# Editing an antibody Fv against an SmtB repressor homolog

The target was a homolog of the transcriptional repressor SmtB from the Terrabacteria group, possibly a single domain of it. Its site was largely helical, mixing hydrophobic side chains with acidic and other polar ones.

Target sequence: MGDTKESLIKLAELFKILGDPTRLTIVELLLDNEMCVNHIAETMGMGQSAISHQLRVLRQARLVTYRKEGKTVYYSLDDDHVEGLVRMGMEHVAHQ

Starting Fv: VH: QITLKESGPTLVKPTQTLTLTCSFSGFSLSTYGYGVGWIRQPPGKALEWLALIDFKDDKYHTTSLKTRLTISKDTSKNQVVLTMTNMDPVDTATYYCARVRIIEALDIFLFNIWGQGTTVTVSS VL: ELVLTQPPSVSAAPGQKVTISCSGSSSDVANNFFSWYQQLPGTAPKLLIYDNKYRPSGIPDRFSGSKSGTSATLGITGLQTGDEADYYCGTWDKSSKVWVFGGGTELTVL

Modelled complex:
Amino acid sequence: MGDTKESLIKLAELFKILGDPTRLTIVELLLDNEMCVNHIAETMGMGQSAISHQLRVLRQARLVTYRKEGKTVYYSLDDDHVEGLVRMGMEHVAHQ
Amino acid sequence: QITLKESGPTLVKPTQTLTLTCSFSGFSLSTYGYGVGWIRQPPGKALEWLALIDFKDDKYHTTSLKTRLTISKDTSKNQVVLTMTNMDPVDTATYYCARVRIIEALDIFLFNIWGQGTTVTVSS
Amino acid sequence: ELVLTQPPSVSAAPGQKVTISCSGSSSDVANNFFSWYQQLPGTAPKLLIYDNKYRPSGIPDRFSGSKSGTSATLGITGLQTGDEADYYCGTWDKSSKVWVFGGGTELTVL
């Protein structure tokens, strides 16, 4: 069906976005957590502008969301499906 | 809501084996990124980490007690069991279980939620 | 094996500031992530600071953390009598694959 082809294309794009070790590490840090850009950058030993760029890519792909508290923006995973996808992938790799 | 609770005997005789159970709810040890650890505290003394088990069934034990400790999990029951052999009066302590949050990519471990603890006295 | 050394006790008056040090015995800990735990009298410990300096939700900003080289520091400002507790630092020792707590610091608010 045409709907199945469209869904497979969307799924392929999702995996392409997640197929990056830096972005996967950011997503791992956000499992059951929320973090600002500075916190993520310091934990990963990377520059804030590099992390902001990665978060923008993840946000545009609806993999992360954010909330504002004063001048600080806190990122978290967009929904339970994103969390489940990453956790299941890690569980699969761990059993190899 | 995430909770952990320790259970087991409160009095053990020297040389006996102590078995403690951590029953938890609100998370699963089949889920990536979690573990359960055991920490004890003798009266008036510092915290001493004993062991932890993670979602992969990897087990870690404090070096000084490694030969006396066994840790296991029953994921279907949301339980972790600690066994400590050859108990001695110096092992008198409060024993805590706690959830471990694990970030494997960065080797980050932390105990983010603790049980209330159970006091075990080792005496003749 | 890694040892984390804390002062046995510190004290300060209400409203004052105190710092608690946590010194690692190995240069390997320079890249470690430290967490701090507060244990109020008669209670279980609770997570106070993680990733060297970040507070979990519900921890007031009077509590701060920092790290320099192989040492971590907990700072408490605006001391209150309810802050009287034992404070522990901790980190994962990657080489030995064990968790390590510091010896703990008893805070007294005079």

All structures and binding effects described here were predicted, and none was measured. Residues are numbered sequentially along each chain, not by an antibody scheme.

In the starting model, heavy CDR-H3 lay against target Thr25, Glu28 and Leu29, heavy CDR-H1 reached target Arg87 and Met90, and light CDR-L2 faced target His39 and Glu42. Each mutant was made from, and compared with, the best design so far, called the incumbent.

## CDR-L2 and the tip of CDR-H3

The first mutant combined light p.Asp51Gln and p.Tyr54Asn, and the predicted effect was negative. Light Asp51 had hydrogen-bonded to target His39, whereas glutamine only grazed the surface. Light Tyr54 had rested on the same histidine and bonded to target Asn38 and Glu42; asparagine bonded to the histidine alone. The shorter side chain probably could not span this patch, though either edit may have contributed.

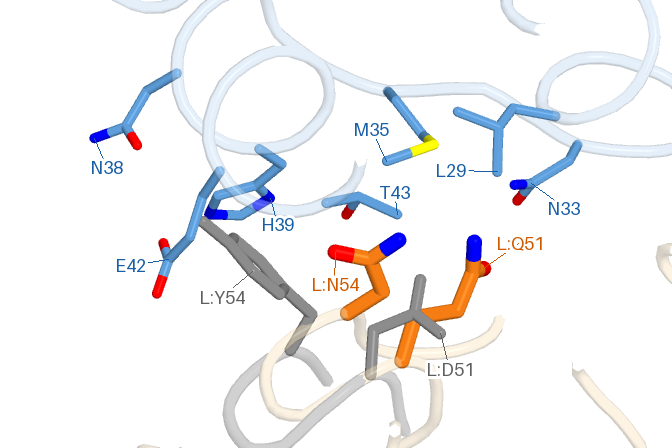
Light p.Asp51Gln and p.Tyr54Asn near target Asn38, His39 and Glu42, with old side chains gray, new ones orange and target residues blue. In every panel, a dashed line is a polar contact in that particular model; the text goes by what most predictions agree on, which may be fewer bonds.

Heavy p.Glu104Leu and p.Ala105Met, together with light p.Phe33Leu, were favored by the calculation and carried forward. Both heavy positions kept their backbone hydrogen bonds to target Glu28, and the methionine added packing against target Thr25 and Glu28. Light residue 33 drew back from target Thr43, and heavy Tyr32 and Tyr34 lost contacts with target Arg87. The new packing, or removing a negative charge near target Glu28, may have outweighed those losses.

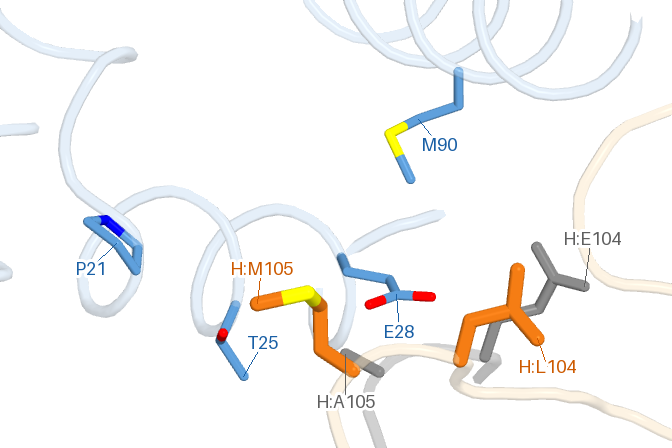
Heavy p.Glu104Leu and p.Ala105Met beside target Pro21, Thr25, Glu28 and Met90.

## CDR-H2 and the surrounding loops

Pairing heavy p.Phe55Tyr with light p.Leu33Val had a negative predicted effect. Neither ring at heavy 55 made lasting contact, and valine gave up the leucine's faint touch on target Thr43. Heavy Arg101 actually gained interactions, so the contacts did not readily explain the result.

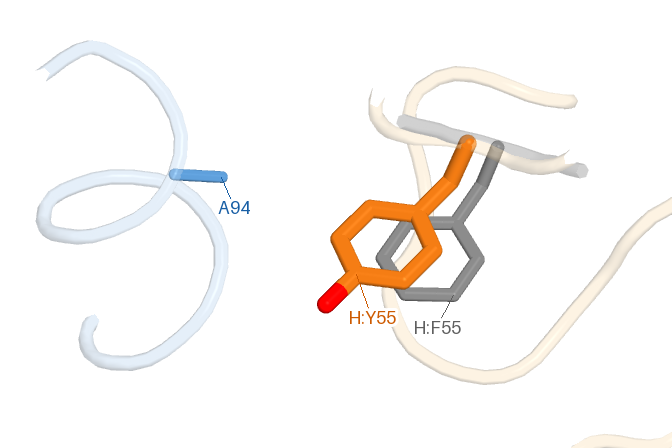
Heavy p.Phe55Tyr, shown with target Ala94.

The next mutant carried heavy p.Tyr34Arg, heavy p.Ile102His and light p.Tyr54Asn, and was strongly disfavored. In the incumbent, heavy Tyr34 had hydrogen-bonded to target Asp32 and light Tyr54 to target His39 and Glu42, while heavy Ile102 only brushed target Glu28. The mutant could not be placed reliably on the target, leaving its contacts unknown. Losing both tyrosines was a plausible cause.

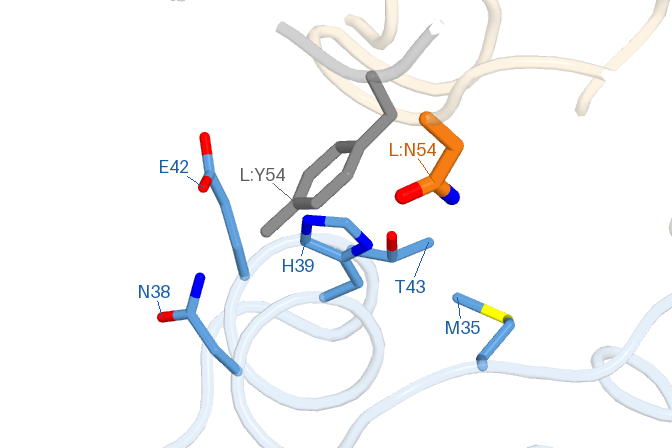
Light p.Tyr54Asn, shown with target Asn38, His39 and Glu42.

For heavy p.Lys56Leu alone, the predicted effect was positive, and this mutant became the incumbent. Both side chains lay against target Ala94, and heavy Arg101 gained a hydrogen bond to the backbone of target Glu28. Leucine may have suited alanine's methyl group better because it brought no charge to a nonpolar contact.

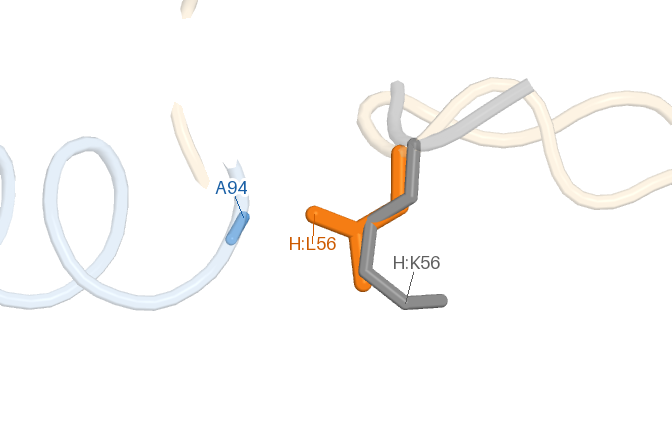
Heavy p.Lys56Leu next to target Ala94.

## Around target His39 and Glu42

Heavy p.Leu104Lys with light p.Asp51Asn and p.Tyr54Arg produced a large negative predicted effect. Light Asn51 retained hydrogen bonds to target His39 and Thr43, and light Arg54 formed a salt bridge with target Glu42. However, heavy residues 104 and 105 both lost their backbone bonds to target Glu28, and heavy Met105 left target Thr25. A loosened CDR-H3 tip may account for much of the penalty.

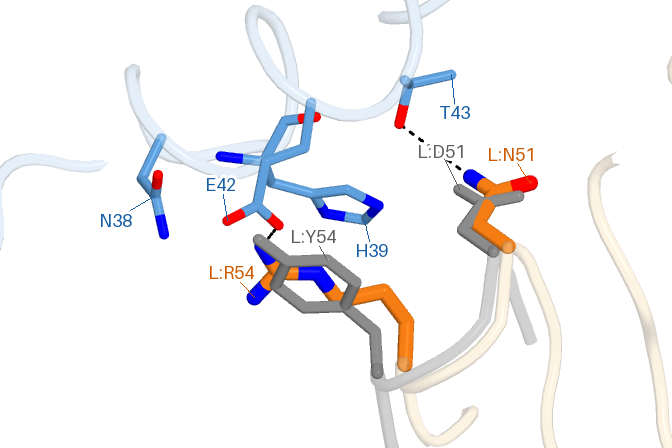
Light p.Asp51Asn and p.Tyr54Arg facing target Asn38, His39, Glu42 and Thr43.

On its own, light p.Tyr54Arg was also disfavored, though less severely. Arginine stayed against target His39 and replaced the tyrosine's hydrogen bond to target Glu42 with a salt bridge. An exposed charge pair often gains little over contact with water, and a rigid aromatic ring may have fitted the histidine better.

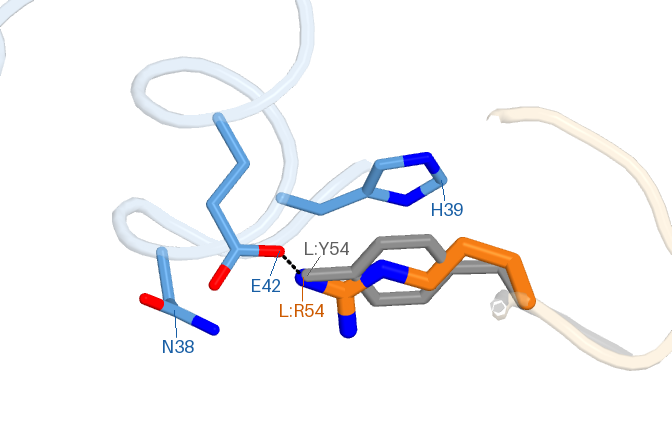
Light p.Tyr54Arg beside target Asn38, His39 and Glu42.

## The heavy-chain loops and light framework

Heavy p.Tyr32Ile and p.Phe111Ile were favored together and entered the incumbent. Heavy Ile32 lacked the tyrosine's hydrogen bond to target Glu28, but still nestled among target Glu28, Leu31, Arg87 and Met90 and kept its backbone bond to that arginine. Heavy Thr31 gained a bond to the backbone of target Arg87, and heavy Met105 reached target Pro21. Nonpolar bulk thus seemed sufficient at heavy 32. Heavy 111 made no stable contact before or after, but could have acted indirectly.

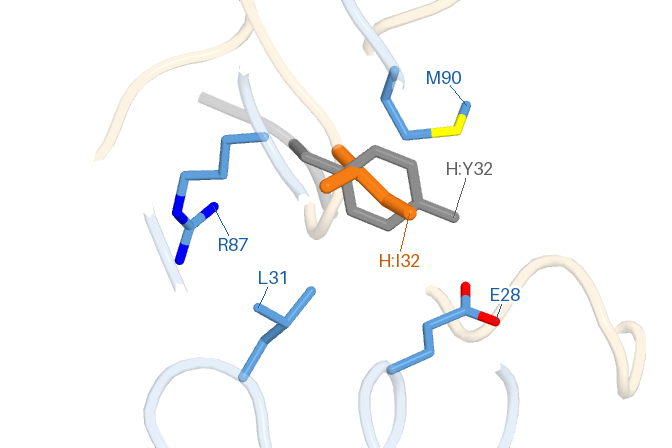
Heavy p.Tyr32Ile among target Glu28, Leu31, Arg87 and Met90.

With heavy p.Ile102Ala, heavy p.Leu104Arg and light p.Tyr50Asn, the predicted effect was negative. Heavy 102 remained marginal, and heavy Arg104 preserved the backbone bond to target Glu28. The framework residue light Tyr50 had leaned on target His39, which asparagine scarcely reached, and heavy Thr31 lost its new bond. Uncovering the histidine was one possible cause, and a positive charge at heavy 104 another.

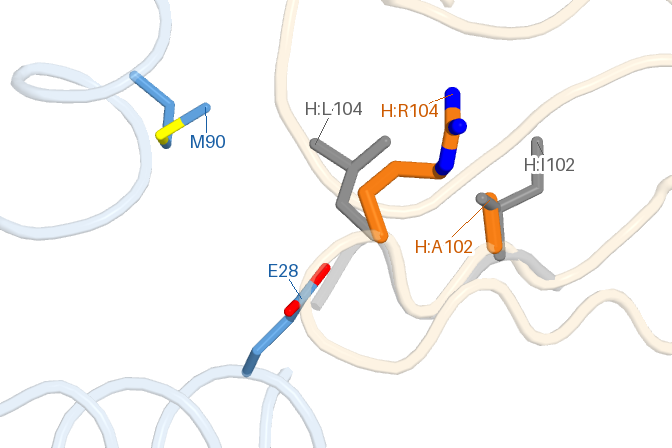
Heavy p.Ile102Ala and p.Leu104Arg, shown with target Glu28 and Met90.

Heavy p.Ile102Val was about neutral in the calculation and was not kept. Both side chains merely skimmed target Glu28, so the extra carbon apparently contributed little.

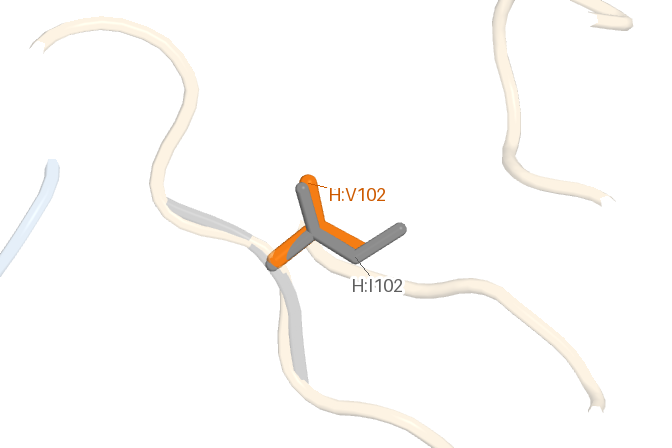
Heavy p.Ile102Val, with no target residue near enough to draw.

Heavy p.Asp58Asn likewise had no appreciable predicted effect, and the incumbent stood. Neither residue engaged the target. Contacts from heavy Met105 to target Pro21 and from light Tyr54 to target Asn38 disappeared, suggesting that neither was decisive.

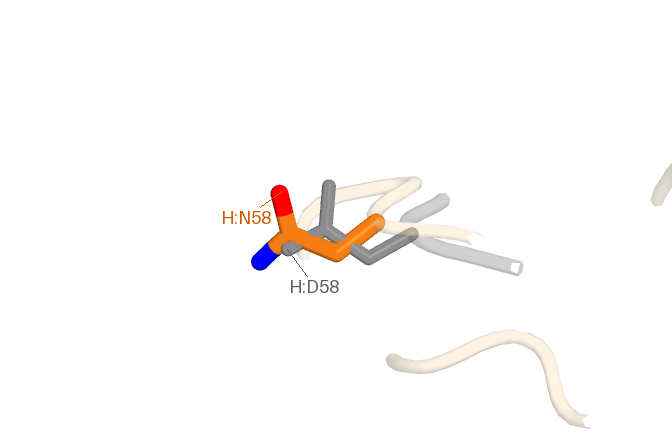
Heavy p.Asp58Asn, with no target residue within drawing distance.

## Polar contacts of CDR-L2 and CDR-H3

The light-chain pair p.Lys53Tyr and p.Tyr54Arg was disfavored by the calculation. The salt bridge to target Glu42 moved from light 53 to light 54, while the new tyrosine hydrogen-bonded to that glutamate. Bonds from light 54 to target Asn38 and from heavy Thr31 to target Arg87 were lost. Since the arginine edit had been unfavorable alone, the effect of replacing the lysine remained unresolved.

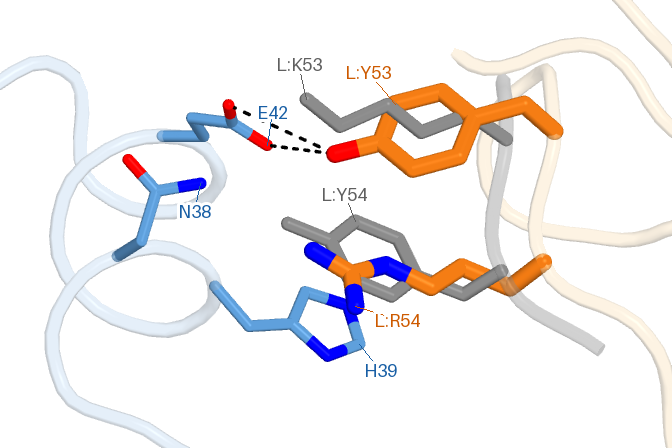
Light p.Lys53Tyr and p.Tyr54Arg facing target Asn38, His39 and Glu42.

For heavy p.Arg101Asp with p.Ile103Met, the predicted effect was strongly negative. Heavy Arg101 had bonded to the backbone of target Glu28 and Leu31, and heavy Ile103 had sat against target Glu28 and Leu29. No trustworthy arrangement emerged for the mutant. An aspartate side chain cannot donate hydrogen bonds to backbone carbonyls and would probably be repelled by target Glu28 and Asp32, although the methionine's share could not be separated.

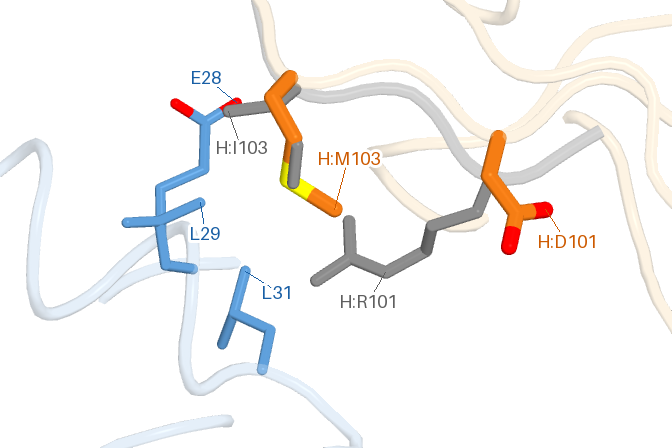
Heavy p.Arg101Asp and p.Ile103Met, shown with target Glu28, Leu29 and Leu31.

## CDR-H1 near target Leu31

A mutant bearing heavy p.Ile32Ser, p.Ile102Val and p.Asn112Glu was disfavored. Serine kept the backbone bond to target Arg87 and contact with target Met90, but lost packing against target Glu28, Leu31 and Arg87. Heavy Thr31 also lost its hydrogen bond. The valine had been neutral alone and heavy 112 made no persistent contact, so reduced bulk at heavy 32 was the likeliest explanation.

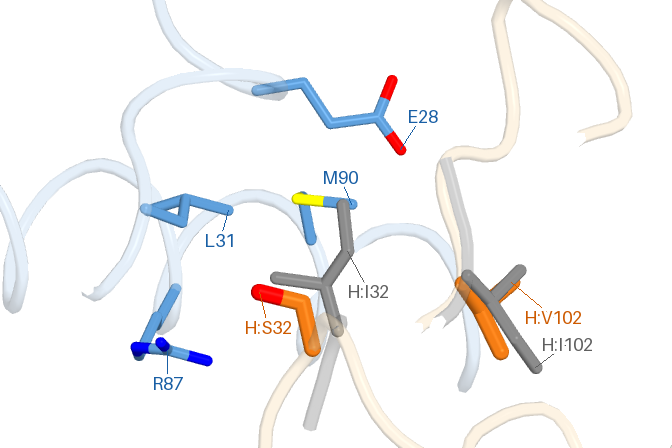
Heavy p.Ile32Ser and p.Ile102Val, shown with target Glu28, Leu31, Arg87 and Met90.

Heavy p.Gly33Ser left the prediction essentially unchanged and was not adopted. Serine just reached target Leu31, where glycine had made no regular contact. Heavy Thr31 and Ile32 lost their bonds to target Arg87, while heavy Arg101 gained contacts with target Leu29 and Asn33, perhaps in compensation.

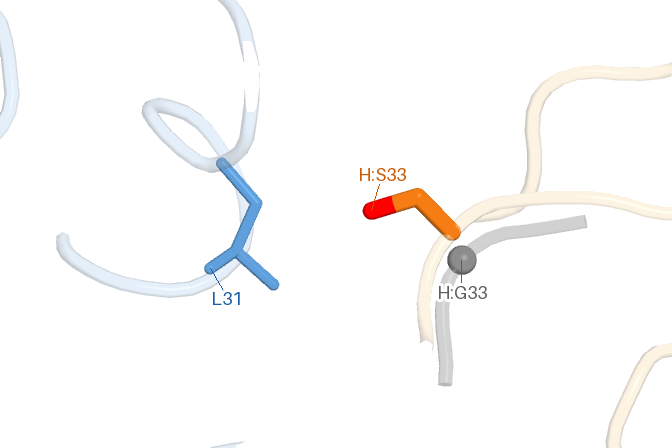
Heavy p.Gly33Ser beside target Leu31.

## The whole interface

The best design carried heavy p.Tyr32Ile, p.Lys56Leu, p.Glu104Leu, p.Ala105Met and p.Phe111Ile, plus light p.Phe33Leu. The calculation strongly favored it over the start and modelled its interface with confidence.

Final Fv: VH: QITLKESGPTLVKPTQTLTLTCSFSGFSLSTIGYGVGWIRQPPGKALEWLALIDFLDDKYHTTSLKTRLTISKDTSKNQVVLTMTNMDPVDTATYYCARVRIILMLDIFLINIWGQGTTVTVSS VL: ELVLTQPPSVSAAPGQKVTISCSGSSSDVANNLFSWYQQLPGTAPKLLIYDNKYRPSGIPDRFSGSKSGTSATLGITGLQTGDEADYYCGTWDKSSKVWVFGGGTELTVL

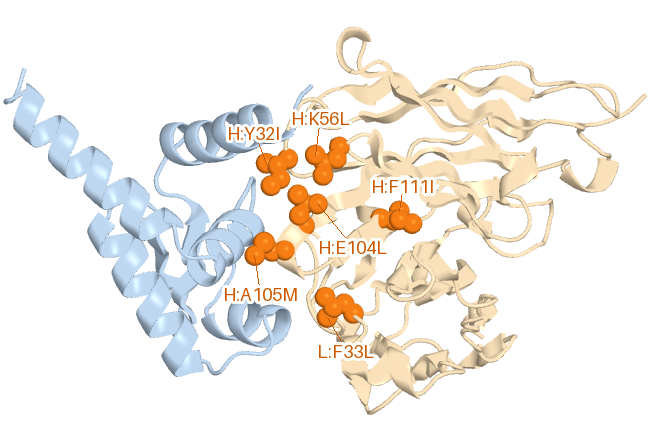
The final complex, with the target pale blue, the binder pale orange and side chains that differ from the start as orange spheres.

The predictions favored a largely hydrophobic CDR-H3 tip, with heavy Ile103, Met105 and Leu106 covering the surface around target Thr25 and Leu29. Hydrogen bonds framed this packing, running from the backbone of heavy 104 and 105 to target Glu28, from heavy Arg101 to the target backbone, and from heavy Tyr34 to target Asp32. A bulky nonpolar residue appeared to suit heavy 32, between target Leu31 and Met90. Leucine was preferred to lysine at heavy 56, although its contact with target Ala94 was not consistent. On the light chain, the favored arrangement kept Tyr50, Asp51 and Tyr54 around target His39, with Lys53 paired to target Glu42.

The calculation argued against arginine at light 54, despite its salt bridge. With less certainty, because those edits came in combinations, it also disfavored an acid at heavy 101, a positive charge at heavy 34 or 104, a small polar residue at heavy 32, and asparagine in place of light Tyr50 or Tyr54.